# Mutating a nanobody against a DUF2442 domain-containing protein

The target is a DUF2442 domain-containing protein from Coriobacteriia: MAVPEWVVREAAPHEDYTIELVFADGQHRVFDAAPLLEESFYKPLRQLPRFLSARVECGTVVWDDDLDIAPETLYERSRVA

The starting binder is a nanobody, numbered sequentially along its chain: QVQLQESGGGLVQAGGSLRLSCAASGGTFSIALMGWFRQAPGKEREFVAASRRYGRTTYYADSVRGRFTISRDNAKNTVYLEMNSLKPEDTAVYYCAALLGGYPLFIDPSDYDFWGQGTQVTVSS

Backbone model:
């Protein structure tokens, strides 16, 4: 079975609240996480060290303390780099 | 040893709905993701949906997105698959599977460590 294009392979968070992403289709995209910080679930990420804990698990971006985001959201809302 | 027990399969008319359940028992602390695969006669086992054990992330195969919903109840170590708008092509044996932590891939059956016995879903036209 082919890996869907929305699967995240790599993630690099930055201090301006963006995340550089590499997806399974090889696309390099940039996700602007700042709008997420208005949602109650993601408000802890306003603390920069928490945001910078971003890493890839199970094909998506996760942070400490069980925060995560759907990889399709990352794919749909990111911009091609 | 993680053990998975599925329930909820059956026969339903096209357009109908079913809800599958999969309860995990045994050393469940190591489970990072639980999901569903299906296998129709003459076909390979294919990914349907999965839910991370911790966090809110869920995953869906394109063929079921918008029609199926995976959810979980961590207090019961159980995942559910609500299948709506069922079509004859959804007819298959549905298997629950569990993935232990530390692995980045989850789409291939070989990525999963434990499997249920399967439950038949049959959708008549």
């Amino acid at each position: 079975m082919a890996v869907p294009e929305w699967v995240v392979r790599e993630a690099a968070p930055h201090e301006d609240y963006t995340i550089e992403l590499v997806f399974a289709d090889g696309q390099h995209r940039v996700f602007d996480a700042a709008p997420l910080l208005e949602e109650s679930f993601y408000k802890p990420l306003r603390q920069l060290p928490r945001f910078l804990s971003a890493r890839v698990e199970c094909g998506t971006v996760v942070w400490d303390d069980d925060l995560d985001i759907a990889p399709e959201t990352l794919y749909e809302r990111s911009r091609v780099a | 040893q993680v053990q998975l027990q599925e329930s909820g399969g059956g026969l339903v008319q096209a357009g109908g709905s079913l809800r599958l359940s999969c309860a995990a028992s045994g050393g469940t602390f190591s489970i990072a993701l639980m999901g569903w695969f299906r296998q129709a006669p003459g076909k390979e086992r294919e990914f349907v949906a999965a839910s991370r054990r911790y966090g809110r992330t869920t995953y869906y195969a394109d063929s079921v997105r918008g029609r199926f919903t995976i959810s979980r109840d961590n207090a019961k170590n159980t995942v559910y698959l609500e299948m709506n708008s069922l079509k004859p092509e959804d007819t298959a044996v549905y298997y629950c599977a569990a993935l232990l932590g530390g692995y980045p891939l989850f789409i291939d059956p070989s990525d999963y460590d434990f499997w249920g016995q399967g439950t038949q879903v049959t959708v008549s036209s």

Every structure and binding effect described here is computed, not measured.

Design 1. The mutation L33->A shortens a leucine in the binder's CDR1 loop that rests against target C58. Following it, the target is predicted to be bound less well than by the parent, here the starting nanobody. No reliable binding pose emerges, so the new contacts are unknown, but a methyl group probably cannot replace leucine's fit against the cysteine. The parent is kept.

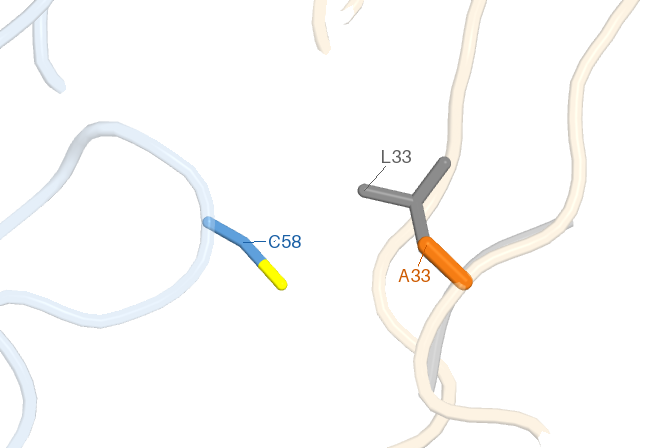
L33->A beside target C58, with the old side chain in gray, the new one in orange and the target in blue. These views use one predicted model apiece and draw its polar contacts as dashes; only those that persist from model to model count as bonds in the text.

Design 2. The binder receives Y59->W/F106->H. In CDR2, Y59 lies against target W6, C58 and P71 and hydrogen-bonds to the C58 backbone, while F106 in CDR3 touches target W6, V7 and C58. The predicted outcome is a decline in binding, and the parent stays. The variant cannot be placed with confidence. Tryptophan may be too bulky, or histidine too polar for this hydrophobic patch, but the two effects cannot be separated.

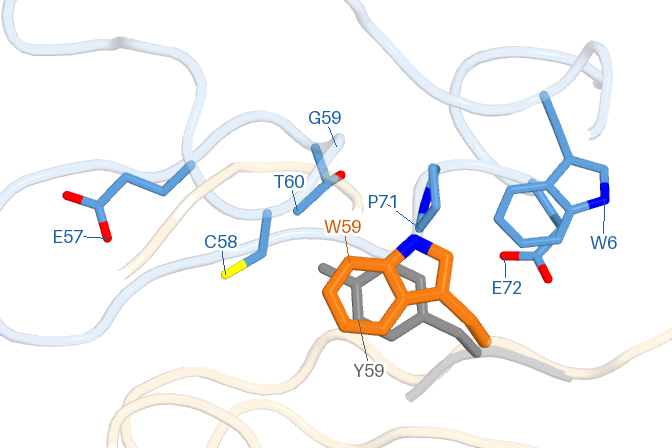
Y59->W laid onto the parent's pose, near target W6, C58 and P71.

Design 3. Y59->L/I107->P replaces the same tyrosine along with a CDR3 isoleucine that contacts target M1 and P4. Modelling gives impaired binding, and neither mutation is kept. The binding geometry is again uncertain. Leucine lacks tyrosine's ring and hydroxyl, and proline restricts the backbone, so either could be responsible.

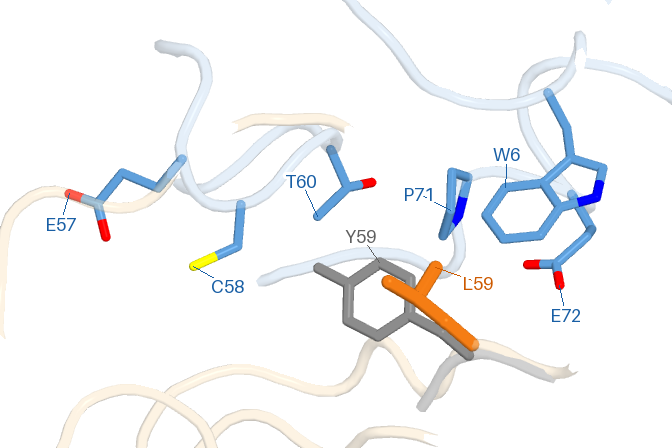
Y59->L superimposed on the parent's pose, with target W6, C58 and P71.

Design 4. The G101->A/P104->A variant alters CDR3, where G101 has no stable target contact and P104 shares a backbone hydrogen bond with target G59. It is predicted to be the stronger binder and becomes the parent. A101 still has no steady partner, and A104 only grazes target C58. Elsewhere, binder G102 gains a backbone hydrogen bond with target C58, and binder R52 meets target V62. The loop may settle into a better shape, though neither mutation can be credited alone.

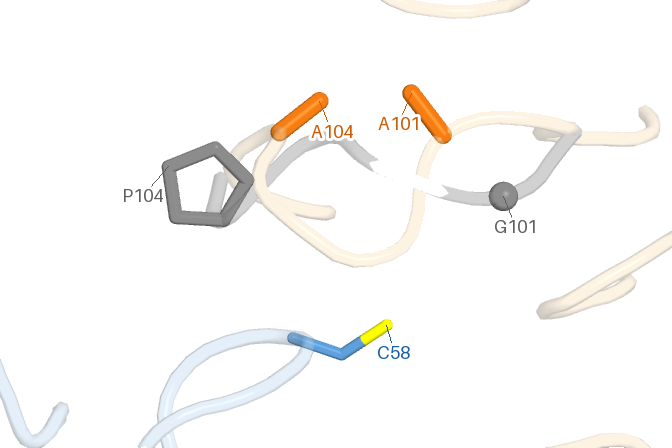
G101->A/P104->A, shown with target C58.

Design 5. I107->Y puts a large aromatic side chain where the binder's isoleucine meets target M1 and P4. Introducing it is expected to lower binding, so the parent stands. The tyrosine keeps both contacts and adds target V3 and V7. However, binder R52 leaves target V62, and target C58 loses its packing with binder Y59 and its hydrogen bond with binder G102. The ring seems to win local contact at the expense of the wider fit.

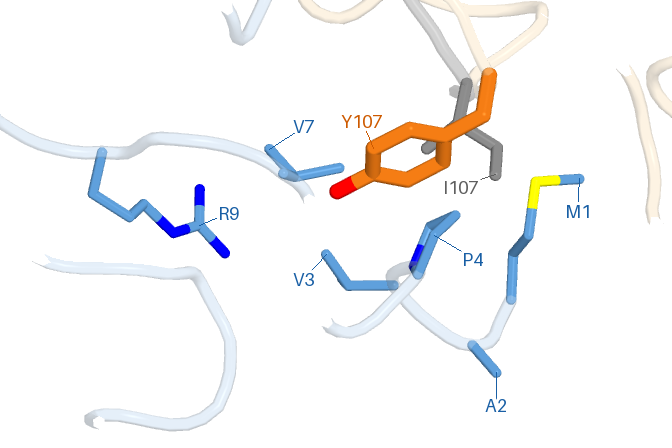
I107->Y among target M1, V3, P4 and V7.

Design 6. L33->V trims the binder leucine that touches target C58 while keeping it hydrophobic. What this does to predicted binding is reduce it sharply, and the mutation is dropped. No dependable pose is found. Valine is shorter than leucine and branches closer to the backbone, so, taken with design 1, the result suggests that reach and shape matter here.

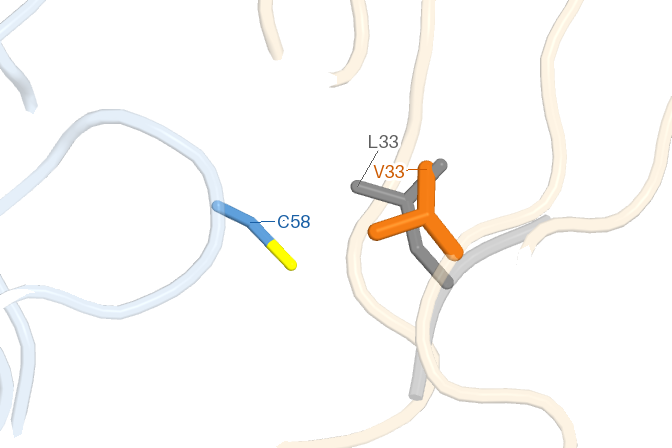
L33->V next to target C58.

Design 7. A101->D/G102->P changes a binder alanine with no steady contact and the glycine whose backbone bonds to target C58. Following these mutations, the target is predicted to be bound better, and the variant becomes the parent. D101 makes no lasting contact. P102 preserves the backbone bond and also leans on target E57, while binder R52 gains contact with target C58. Added packing or a stiffer loop could explain the gain, although the aspartate may also contribute.

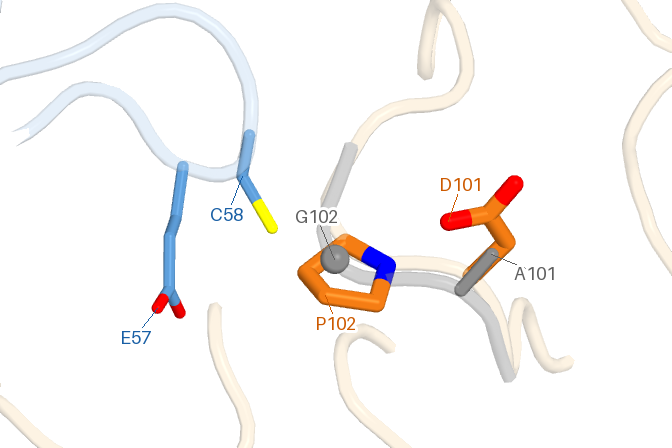
A101->D/G102->P, with target E57 and C58.

Design 8. The change P102->N/I107->D removes that proline from beside target E57 and C58, together with the isoleucine resting on target P4. The computed outcome is a steep decline in binding, and the parent is retained. There is no trustworthy pose to inspect. A carboxylate is plausibly costly beside the target's nonpolar N-terminal side chains, but the asparagine may share the blame.

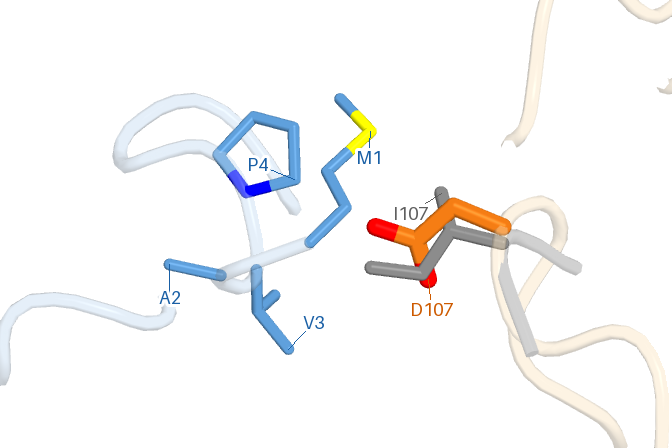
I107->D laid onto the parent's pose, near target M1, A2, V3 and P4.

Design 9. Y59->M/L105->Y replaces the tyrosine on target W6, C58 and P71 and a CDR3 leucine on target V3. The prediction is impaired binding, so both are discarded. M59 still touches target W6 and P71 but neither packs against C58 nor bonds to it. Y105 reaches target V3, V7 and R9, hydrogen-bonding to the arginine. Binder F106 gains target G59, while binder R52 stops packing on target D68. The losses at target C58 may outweigh the additions.

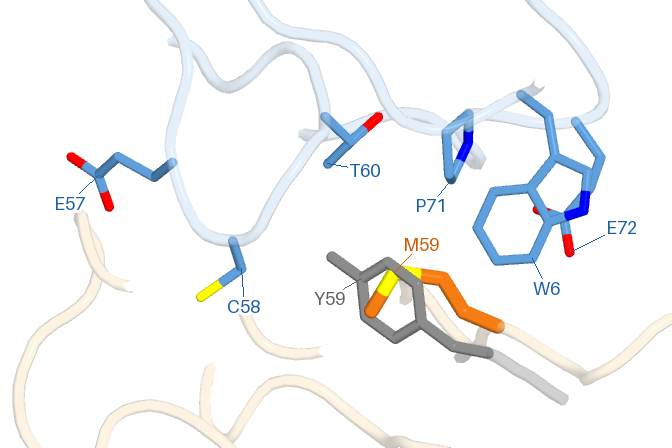
Y59->M, with target W6, C58 and P71.

Design 10. The P102->E/I107->Y variant is built from a parent whose P102 engages target E57 and C58 and whose I107 touches target P4. It is modelled as the weaker binder and is set aside. E102 keeps the backbone bond but brings a negative charge close to target E57. Y107 spreads over target M1, V3, P4 and V7 and hydrogen-bonds to R9, while binder R52 loses target C58. Charge repulsion is a likely cost, although the tyrosine is already unfavorable by itself in design 5.

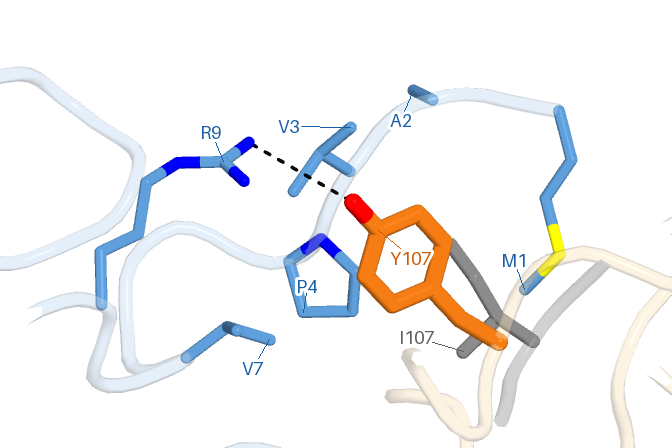
I107->Y, with target M1, V3, P4, V7 and R9.

Design 11. R56->Y/Y59->F alters CDR2, where R56 lies on target F41 and bonds through its backbone to target D68, and Y59 engages target W6, C58 and P71. Introducing the pair is predicted to lower binding, leaving the parent in place. Y56 reproduces the arginine's contacts. F59 holds target W6 and P71 but loses both the packing and the hydrogen bond at C58. This points to a role for the Y59 hydroxyl, though removing the charge at binder position 56 could also matter.

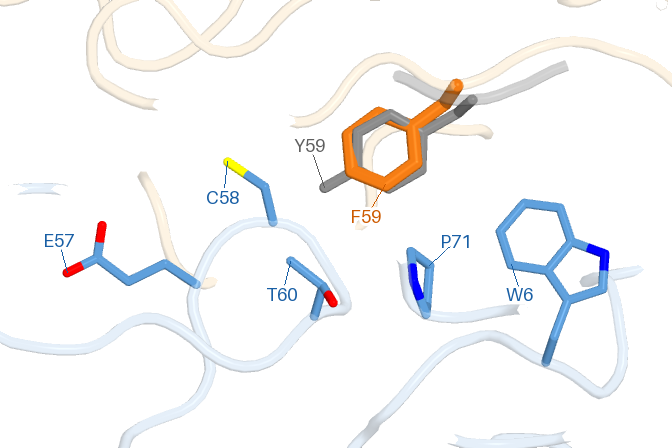
Y59->F near target W6, C58 and P71.

Design 12. R56->G/F106->L removes the binder side chain on target F41 and the aromatic ring on target W6, V7 and C58. The effect on computed binding is a large reduction, and the parent stays. No pose is convincing enough to yield contacts. Glycine may loosen CDR2 as well as giving up packing, and leucine may cover the hydrophobic patch less well than phenylalanine.

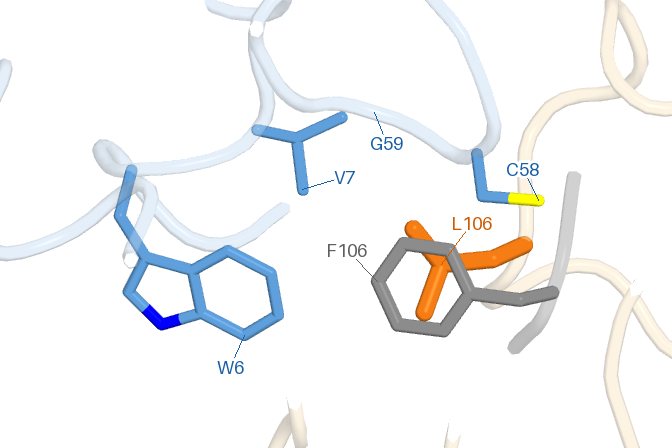
F106->L, with target W6, V7, C58 and G59.

Design 13. P102->K replaces only the binder proline that touches target E57 and bonds to the backbone of target C58. Following this mutation, the target is expected to be bound better, and the variant becomes the parent. K102 keeps both interactions and adds a salt bridge to target E57. Binder L105 gains target V7, while binder R52 and F106 lose target C58. Complementary charge is the likely benefit, consistent with the decline when glutamate occupies this position in design 10.

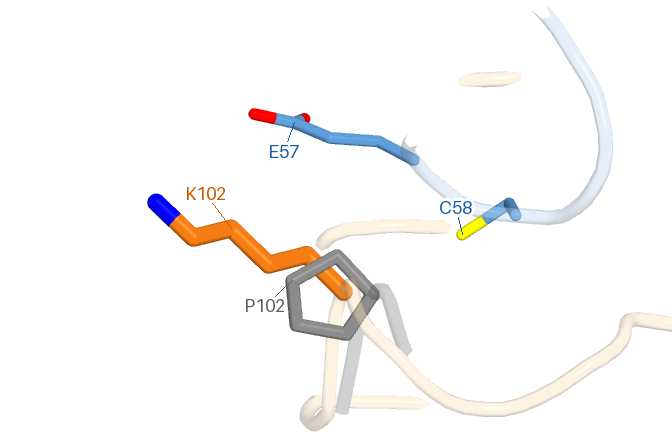
P102->K beside target E57 and C58.

Design 14. CDR3 is changed by L105->D/F106->P, where the leucine covers target V3 and V7 and the phenylalanine covers target W6 and V7. The predicted outcome is a severe decline in binding, and the pair is not carried forward. D105 forms a salt bridge with target R9, and P106 shifts to target C58 and G59. Binder I107 picks up target W6, and binder R52 trades target V62 for C58. The new ion pair apparently cannot make up for lost hydrophobic packing or a constrained backbone.

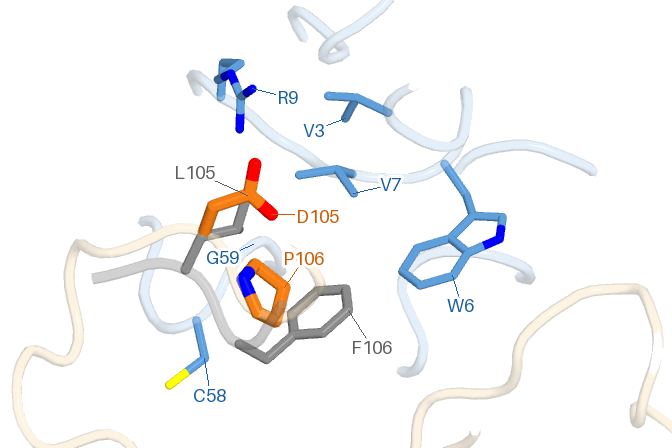
L105->D/F106->P, with target V3, W6, V7, R9, C58 and G59.

Design 15. L33->V/Y54->I revisits the leucine on target C58 and replaces a CDR2 tyrosine on target D66. Modelling indicates impaired binding, so the parent is unchanged. Both new residues keep those partners. Binder R52 and F106 regain target C58 and binder P109 meets target M1, but binder R52 and L105 lose target V62 and V7, respectively. These exchanges do not clearly explain the result, though design 6 makes the valine a suspect.

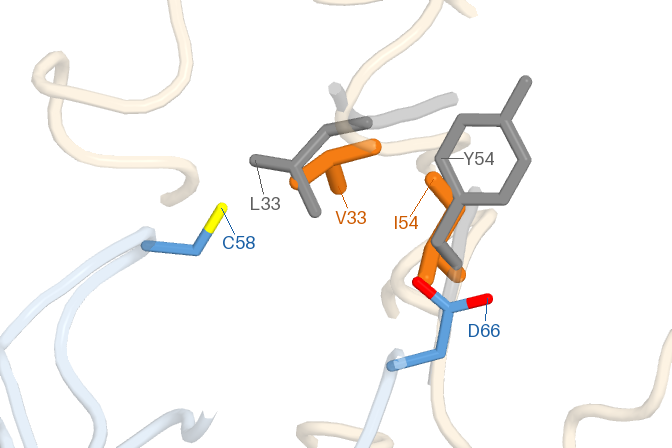
L33->V/Y54->I, with target C58 and D66.

Design 16. The R52->I/T57->V variant replaces two polar CDR2 residues. R52 forms salt bridges with target E57 and D68 and lies against V62 and D68. Binder T57 touches target T60, bonds to D68 through both backbone and side chain, and bonds to the I69 backbone. The variant is predicted to be the stronger binder and is kept. I52 rests on target C58, while V57 contacts target T60, D68 and I69 and retains the backbone bond to D68. Polar contacts must repay the cost of shedding water, so nonpolar packing may serve better here, though the share of each mutation is unknown.

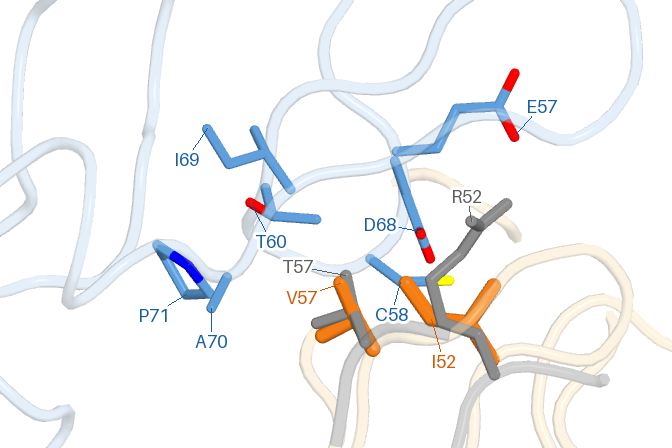
R52->I/T57->V, with target E57, C58, T60, D68 and I69.

Design 16 is the best overall and carries R52->I/T57->V/G101->D/G102->K/P104->A relative to the starting nanobody. It is predicted to bind far better than the start, with moderate confidence in the modelled interface.

Its sequence is: QVQLQESGGGLVQAGGSLRLSCAASGGTFSIALMGWFRQAPGKEREFVAASIRYGRVTYYADSVRGRFTISRDNAKNTVYLEMNSLKPEDTAVYYCAALLDKYALFIDPSDYDFWGQGTQVTVSS

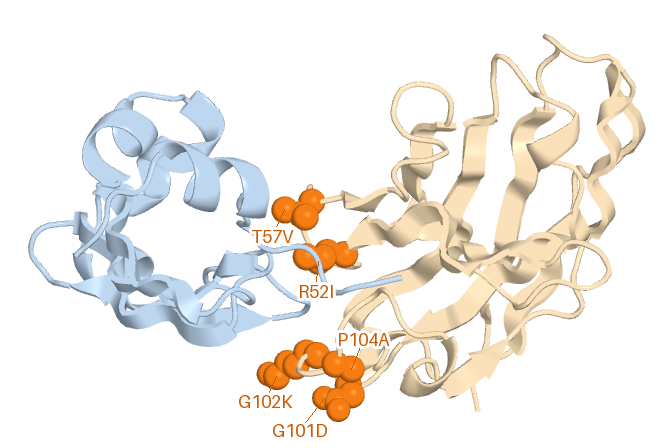
The whole final complex, with the target in pale blue, the binder in pale orange and the side chains that differ from the start as orange spheres.

The predictions favor a binder that surrounds target C58 with nonpolar packing and satisfies its backbone with hydrogen bonds. Binder L33 and I52 supply the packing, and Y59 and the backbone of residue 102 supply the bonds. Leucine is preferred to alanine or valine at position 33. Tyrosine appears best retained at 59, where it also covers target W6 and P71, although every replacement comes with a second mutation.

Around this center, the predictions favor lysine at binder position 102, opposite target E57, and hydrophobic L105, F106 and I107 over the target's N-terminal segment from M1 to V7. In CDR2 they favor I52 and V57 as a pair, with Y54 on target D66, R56 on target F41, and the backbones of residues 56 and 57 bonded to target D68. Binder D101 and A104 come from favorable paired changes and may act through loop shape.

Designs are predicted to fare worse when they carry an acidic residue at binder position 102, 105 or 107, lose the phenylalanine at 106, or enlarge 107 to tyrosine, though only the last is tested alone. An added contact or salt bridge appears to help only when the surrounding hydrophobic fit largely survives.